# Reading an antibody interface with gacY

The starting design is an antibody Fv modelled against the Rho GTPase-activating protein gacY of Dictyostelium discoideum. Its heavy chain covers a largely hydrophobic helical patch, while both chains meet a neighbouring polar loop and the helix that follows it.

Target: APLEDVINRPDNPGEIPVLFEKGIAYLSRRGLQVEGLFRLSGANSQIKSLRQGFDQGEDVDLEDVEDVHTVAGLLKLYLRELPSPLFPFDLYSSFIEISKGEQTKPQKVESLKLLLSLLPPANKALSKHLFKFLGKVIENSSVNKMNSVNLSIVFAPNLLKDKEGNVMDAVADAQFVNQVVQLILDNINILF

Starting design: VH: QVQLVQSGAEVKKPGSSVKVSCKASGYIFSKYAMNWVRQAPGQGLEWIGYIYPIMGEANYNAKFQGRVTITVDKSTTTAYMELSSLRSEDTAVYFCARGPYYDTTDGPFDYWGQGTTVTVSS VL: DIQMTQSPSSLSASVGDRVTITCKASQDELDHVAWYQQKPGKAPKFLIYAASSRQSGVPDRFSGSGSGTDFTLTISSLQPEDFATYFCQQYDSYPYTFGQGTKLEIK

Computed backbone of the complex, before any changes:
């Protein structure tokens, strides 16, 4: 379902999907010190079951989930399955041009700030919650081994895609997609 | 065409270490998982661990944690698996096997190296 | 760890026969199951993923089915080149685990 439709459901009282709200809360309590958070895979069968529960509007209780990587995988799966990516198709080229450009990093950050301000309200809200949480993951990287480079590699393919890109173009652009997400991760406090 | 070519057979004494190499070609090495799997004589297959070279961190089956190190050299597109404190039970054929592209959550092993026989005996 | 138990351990069949090999998982609700063929002295060859999806280039006589705990590999019309050992694998969760193998002998 489109992100805007999810946040307007009666069983979704907040500004972001309840799946994300509960997932971030769970990972804030139990995940920040776990090696390989978001890099290691959880149990696919459990991720599928949890996703179905949230999709059906059930009151899913993540506290029963023992495997932190299953909850992290649930969040990644949600982002990957959005009909339109968190960073929408029509902004893809703009994001990529920032990473390809020869401007200074401060200039690129200013361009990112403007570009993020163009996100639809639901996308903007979810981005803020996600990246503020990822900032906490980075603060704990000495223990969890997940710095901005690692997180950018893991999250970039889940956050933005070229609608018309073929496999060869996607491979060629992958470094620039990773780079722009890393730039966001390195400047969370400025950008959100 | 994808190819995985492994180093030659090794004969080792208990307590020593072995390092097996796996030279990859025909694909973008950094962006696919590289797995290591072993097969003791007449036995089934046992997963040891994997690495995505782009990430640089390996992940291990808990059974091998502390004795195994998986590394890569991106410049030579070569993966390595080093197993230390060898015992006779480590006698096996060791395979490298390509896993999924890094943007995929999980997947099977679609291309395998020819195997490296490691014999541990006194 | 999820255990994968294959049956039978071995079987003999004639060219043209329909052969079925089963694999039972110790955990329910799986669908991330693969099948591999291994000839003596060779590396495994990938056949089936996601329980039932055939890899490109794999002959149509190979098919996979099942969900939950019970999975099967079927060879609809056995050929001489199908002599091999077959392994199932779960890749639902780490550590990935394999069945102990089923040796198929051609009469």
């Amino acid at each position: 379902a489109p992100l805007e439709d999810v946040i307007n459901r009666p069983d979704n009282p907040g500004e972001i999907p309840v799946l994300f709200e509960k997932g971030i809360a769970y990972l804030s309590r139990r995940g920040l010190q776990v090696e390989g958070l978001f890099r290691l895979s959880g149990a696919n069968s459990q991720i599928k079951s949890l996703r179905q529960g949230f999709d059906q509007g059930e009151d899913v209780d993540l506290e029963d989930v023992e495997d932190v990587h299953t909850v992290a995988g649930l969040l990644k799966l949600y982002l990957r399955e959005l009909p339109s990516p968190l960073f929408p198709f029509d902004l893809y080229s703009s994001f990529i041009e920032i990473s390809k450009g020869e401007q200074t990093k401060p200039q690129k950050v200013e361009s990112l700030k403007l570009l993020l301000s163009l996100l639809p309200p639901a996308n903007k809200a979810l981005s803020k919650h996600l990246f503020k949480f990822l900032g906490k993951v980075i603060e704990n990287s000495s223990v969890n081994k997940m710095n901005s480079v690692n997180l950018s590699i893991v999250f970039a393919p889940n956050l933005l895609k070229d609608k018309e890109g073929n496999v060869m173009d996607a491979v060629a652009d992958a470094q620039f997609v990773n780079q722009v997400v890393q730039l966001i991760l390195d400047n969370i406090n400025i950008l959100f | 065409q994808v190819q995985l070519v492994q180093s030659g057979a090794e004969v080792k004494k208990p307590g020593s270490s072995v390092k097996v190499s796996c030279k990859a070609s025909g694909y973008i090495f950094s962006k696919y998982a590289m797995n290591w799997v072993r097969q003791a004589p007449g036995q089934g297959l046992e997963w040891i661990g994997y690495i995505y070279p782009i990430m640089g961190e390996a992940n291990y089956n808990a059974k091998f944690q502390g004795r195994v190190t998986i590394t890569v050299d991106k410049s030579t597109t070569t993966a390595y698996m080093e197993l230390s404190s060898l015992r006779s039970e480590d006698t096996a054929v060791y395979f490298c096997a390509r896993g999924p592209y890094y943007d995929t959550t999980d997947g099977p092993f679609d291309y395998w190296g020819q195997g490296t026989t490691v014999t541990v005996s006194s | 760890d999820i255990q994968m138990t294959q049956s039978p351990s071995s079987l003999s069949a004639s060219v043209g026969d329909r052969v079925t090999i089963t694999c039972k998982a110790s955990q329910d609700e799986l669908d991330h199951v693969a099948w591999y063929q291994q000839k003596p002295g060779k590396a495994p060859k990938f056949l089936i993923y996601a329980a039932s999806s055939r890899q490109s280039g794999v002959p149509d006589r190979f098919s996979g089915s099942g969900s939950g705990t019970d999975f099967t590999l079927t060879i609809s019309s056995l050929q001489p080149e199908d002599f091999a050992t077959y392994f199932c694998q779960q890749y639902d969760s780490y550590p990935y685990t394999f069945g102990q193998g089923t040796k198929l002998e051609i009469k």

All structures here are computed, and every verdict on binding comes from a prediction rather than a measurement. Numbering is sequential along each chain, and binder residues are marked heavy or light.

Heavy I54, M55 and Y102 gather around target I153, and heavy I28 rests against target V171. On the polar side, heavy D106 hydrogen-bonds to target S41 and N44, and light D92 to target N44 and S45. Each trial modifies the best design so far, called the reference.

## 1. Heavy 106 and light 93

The substitutions are D to N at heavy position 106, which hydrogen-bonds to target S41 and N44, and S to K at light position 93, which touches target A43. The modelled interface deteriorates sharply, and the start remains the reference. No reliable pose emerges, so contacts cannot show which substitution is responsible.

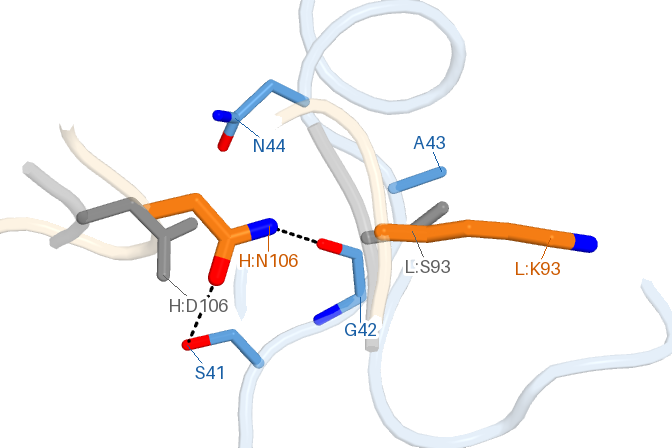
Heavy D106 to N and light S93 to K near target S41, A43 and N44, with old side chains gray, new ones orange and target residues blue. Dashes in these pictures mark polar contacts in a single prediction; some don't hold up in repeat predictions, and the text doesn't count them.

## 2. Light 32 and 93

This trial makes H to Y at light position 32, beside target N44, and S to Q at light position 93, beside target A43. The pair is predicted to be harmful and is dropped. The tyrosine also reaches target S45, but hydrogen bonds shift in CDR-H3, where heavy D106 loses target N44. That rearrangement may outweigh the added contact.

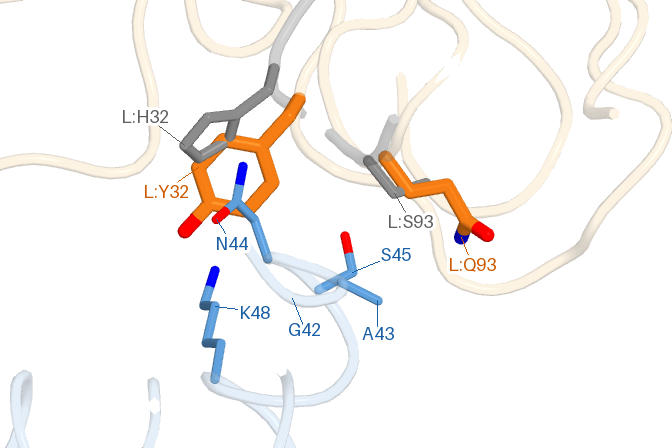
Light H32 to Y and S93 to Q, beside target A43, N44 and S45.

## 3. Heavy 28 and 57

I to M at heavy position 28, against target V171, accompanies E to D at heavy position 57, which lies on target R39 near the like-charged target E35. The variant comes out behind in the prediction and is set aside. Methionine keeps its contact and aspartate gains a salt bridge to target R39, although light D92 loses a hydrogen bond. The contacts offer no clear explanation.

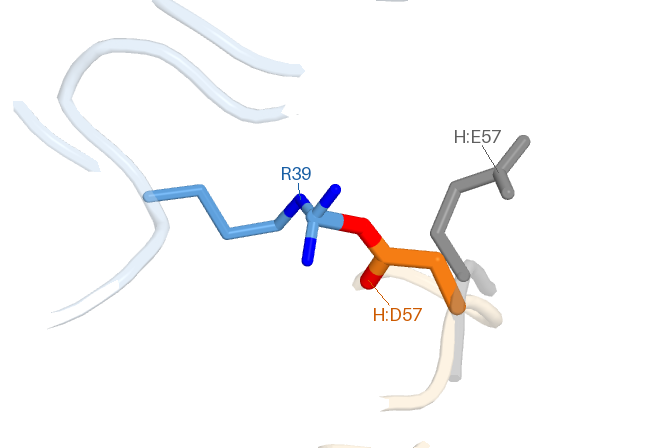
Heavy E57 to D, beside target R39.

## 4. Light 29 and 93

E to I at light position 29, which grazes target S45, comes with S to R at light position 93, against target A43. The modelled interface improves, and this becomes the reference. Arginine keeps the old contact and hydrogen-bonds to target S45. Light L30 settles against target S45 and K48, while light D31 loses its salt bridge to that lysine. Arginine's reach and a resettled CDR-L1 may both contribute.

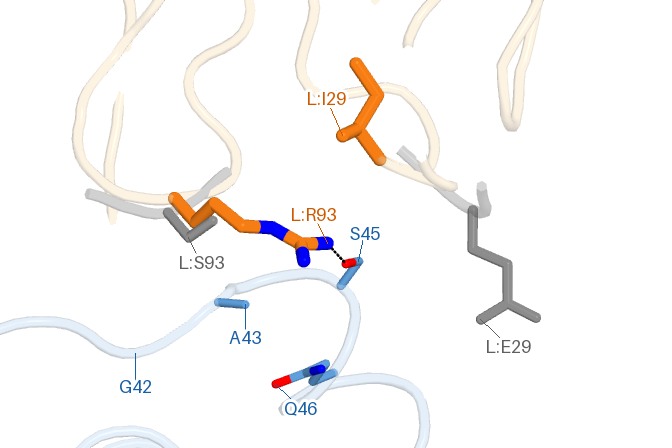
Light S93 to R and E29 to I, near target A43, S45 and Q46.

## 5. Light 28 and 29

Next come D to R at light position 28 and I to E at light position 29, where both old residues only brush target S45. The variant is predicted to bind far worse, so the reference stands. Its placement is too uncertain to interpret, but even peripheral residues appear to matter, perhaps through loop shape or charge.

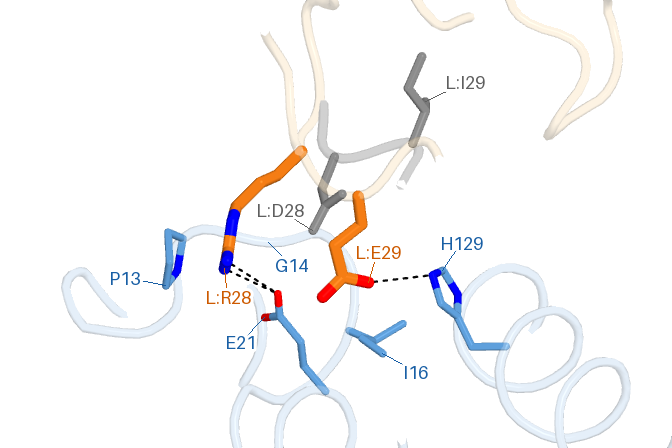
Light D28 to R and I29 to E, with the earlier binder overlaid on the new pose, near target P13, I16, E21 and H129.

## 6. Light 29 and 93

I to E at light position 29, at the edge of target S45, now pairs with R to M at light position 93, which touches target A43 and hydrogen-bonds to target S45. The pair falls far behind in the prediction and is discarded. There is no dependable pose. Methionine cannot reproduce arginine's hydrogen bond, but the start lacks that bond too and also has light E29, so the cause remains open.

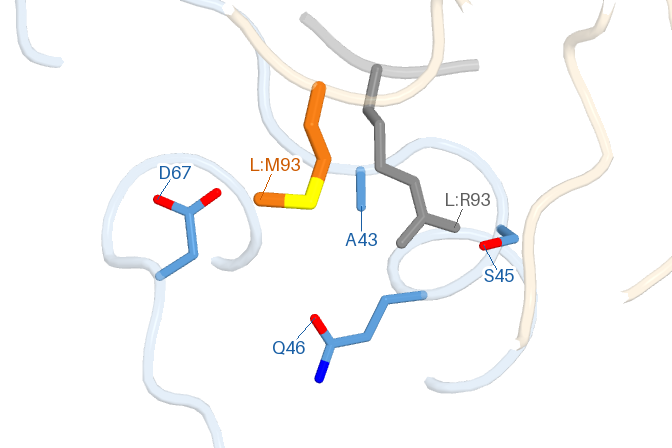
Light R93 to M, near target A43, S45, Q46 and D67.

## 7. Heavy 105

The lone substitution is T to E at heavy position 105, whose threonine hydrogen-bonds to target R80 in the reference. It is predicted to be helpful and is carried forward. Glutamate forms salt bridges with target K48 and R80, suggesting that a longer, negative side chain suits this basic patch.

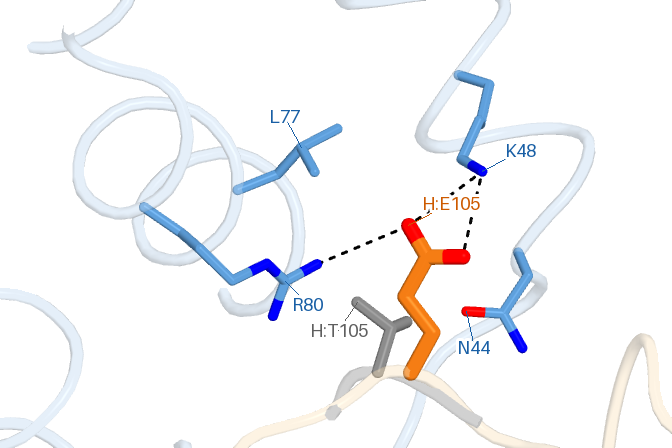
Heavy T105 to E, among target N44, K48, L77 and R80.

## 8. Heavy 54 and 55

I to V at heavy position 54 shortens a side chain touching target I153. M to E at heavy position 55 replaces one nestled among target R39, N150, I153 and V154. The modelled interface deteriorates, and neither is kept. Valine scarcely reaches target I153, glutamate retains only target R39, and heavy Y102 also leaves target I153. Lost hydrophobic coverage is the likely cost, despite new salt bridges elsewhere.

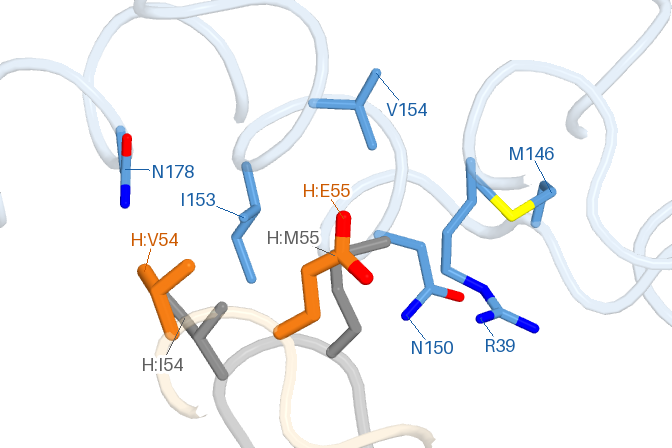
Heavy I54 to V and M55 to E, near target R39, N150, I153 and V154.

## 9. Heavy 31 and 106

K to Y at heavy position 31, which skims target V171 and A174, joins D to S at heavy position 106, hydrogen-bonded to target S41 and N44. This variant comes out ahead in the prediction and becomes the reference. Tyrosine lies against both nonpolar residues, a plausible fit for an aromatic ring. Serine keeps the bond to target N44, while heavy E105 takes over target S41. Neither substitution can be credited alone.

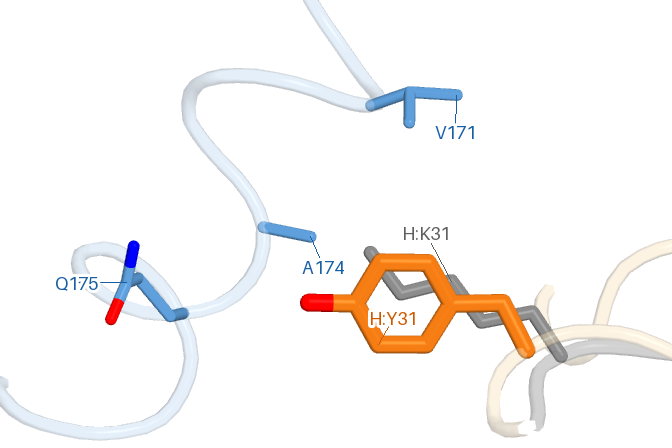
Heavy K31 to Y, beside target V171, A174 and Q175.

## 10. Heavy 55 and light 32

M to F at heavy position 55, among target R39, N150, I153 and V154, is combined with H to Y at light position 32, against target N44. Together they are predicted to be harmless but no real help, and the reference stays. Phenylalanine keeps methionine's neighbours and tyrosine adds target K48. Gains and losses may simply balance.

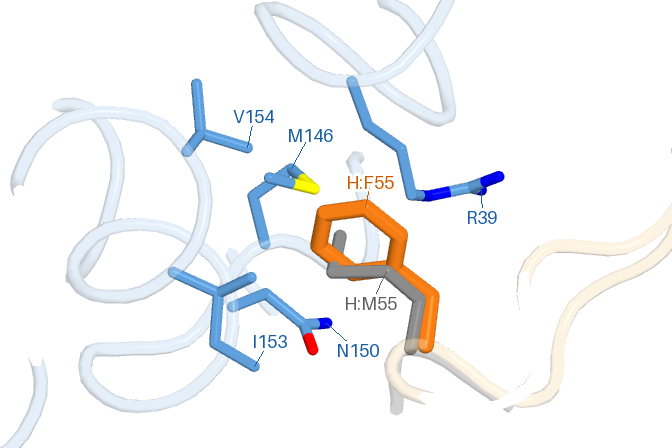
Heavy M55 to F, among target R39, N150, I153 and V154.

## 11. Heavy 57 and 59

The substitutions are E to W at heavy position 57, on target R39 and near target E35, and N to M at heavy position 59, on target L40. The design is predicted to bind worse and is not retained. Tryptophan adds target M146 and N150, but heavy M55 loses target R39 and N150, and heavy M59 hardly meets target L40. The large ring may crowd its neighbour.

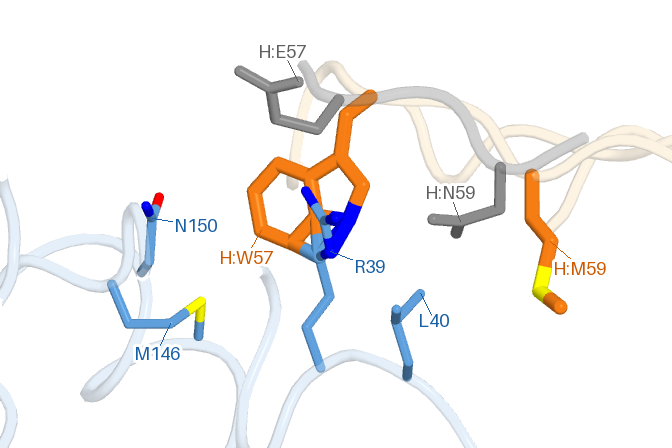
Heavy E57 to W and N59 to M, near target R39, L40, M146 and N150.

## 12. Heavy 55 and 103

M to Y at heavy position 55, in its site by target I153 and V154, accompanies D to E at heavy position 103, against target P157. The combination is predicted to be harmful, leaving the reference unchanged. Both new residues keep the old contacts, but heavy I28 leaves target V171, heavy Y102 leaves target P157, and heavy E105 loses a hydrogen bond to target S41. The added bulk may unsettle the wider fit.

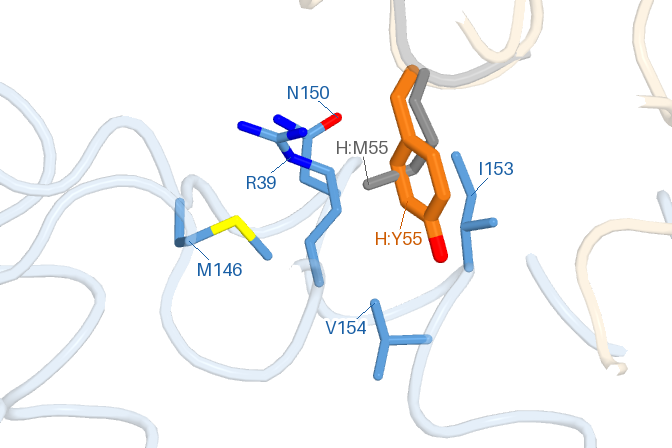
Heavy M55 to Y, among target R39, N150, I153 and V154.

## 13. Heavy 105

E to T at heavy position 105 replaces a glutamate that now hydrogen-bonds to target S41 and forms a salt bridge with target K76. The modelled interface deteriorates greatly, so glutamate stays. Threonine only grazes target N44, and heavy I28 and Y31 lose target V171. Glutamate may matter more now that heavy position 106 no longer supplies a negative charge or a bond to target S41.

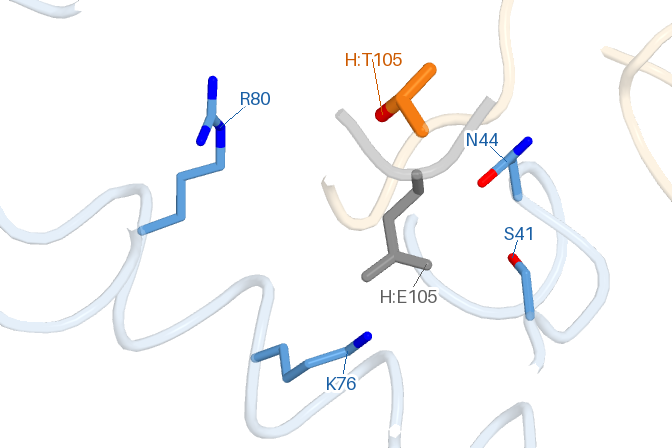
Heavy E105 to T, near target S41, N44, K76 and R80.

## 14. Heavy 55

M to L at heavy position 55 alters the residue touching target R39, N150, I153 and V154. The variant comes out about level in the prediction, and methionine is retained. Leucine meets the same residues, suggesting that a similarly sized hydrophobic side chain suffices.

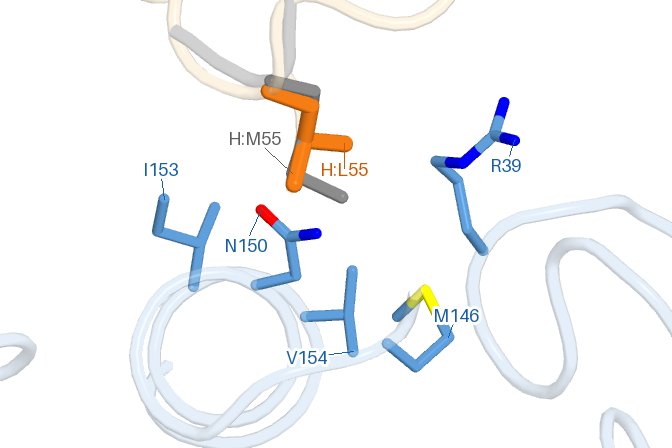
Heavy M55 to L, among target R39, N150, I153 and V154.

## The resulting design and what gacY favors

The best design is that of trial 9, predicted to bind far better than the start. It carries light I29 and R93 with heavy Y31, E105 and S106.

Final design: VH: QVQLVQSGAEVKKPGSSVKVSCKASGYIFSYYAMNWVRQAPGQGLEWIGYIYPIMGEANYNAKFQGRVTITVDKSTTTAYMELSSLRSEDTAVYFCARGPYYDTESGPFDYWGQGTTVTVSS VL: DIQMTQSPSSLSASVGDRVTITCKASQDILDHVAWYQQKPGKAPKFLIYAASSRQSGVPDRFSGSGSGTDFTLTISSLQPEDFATYFCQQYDRYPYTFGQGTKLEIK

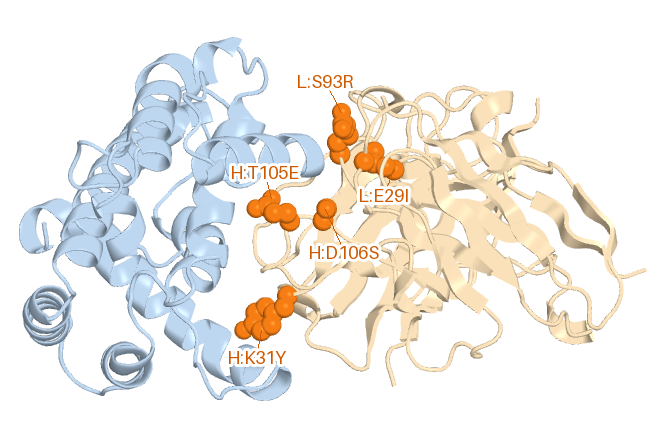
The final complex, with the target pale blue, the binder pale orange and side chains that differ from the start as orange spheres.

The predictions most clearly favor glutamate at heavy 105, within reach of target S41 and nearby basic residues. They also favor hydrophobic cover of target I153 by heavy I54, Y102 and position 55, where methionine and leucine serve about equally. Light D92 hydrogen-bonds to target N44 and S45 in both the first and final designs, though it is never varied.

Paired substitutions give more tentative support to an aromatic ring at heavy 31 with a small polar residue at heavy 106, and to isoleucine at light 29 with arginine at light 93. The predictions argue against threonine at heavy 105 and, again from pairs, against shrinking heavy 54 while charging heavy 55, enlarging heavy 57 and 59, or restoring glutamate at light 29.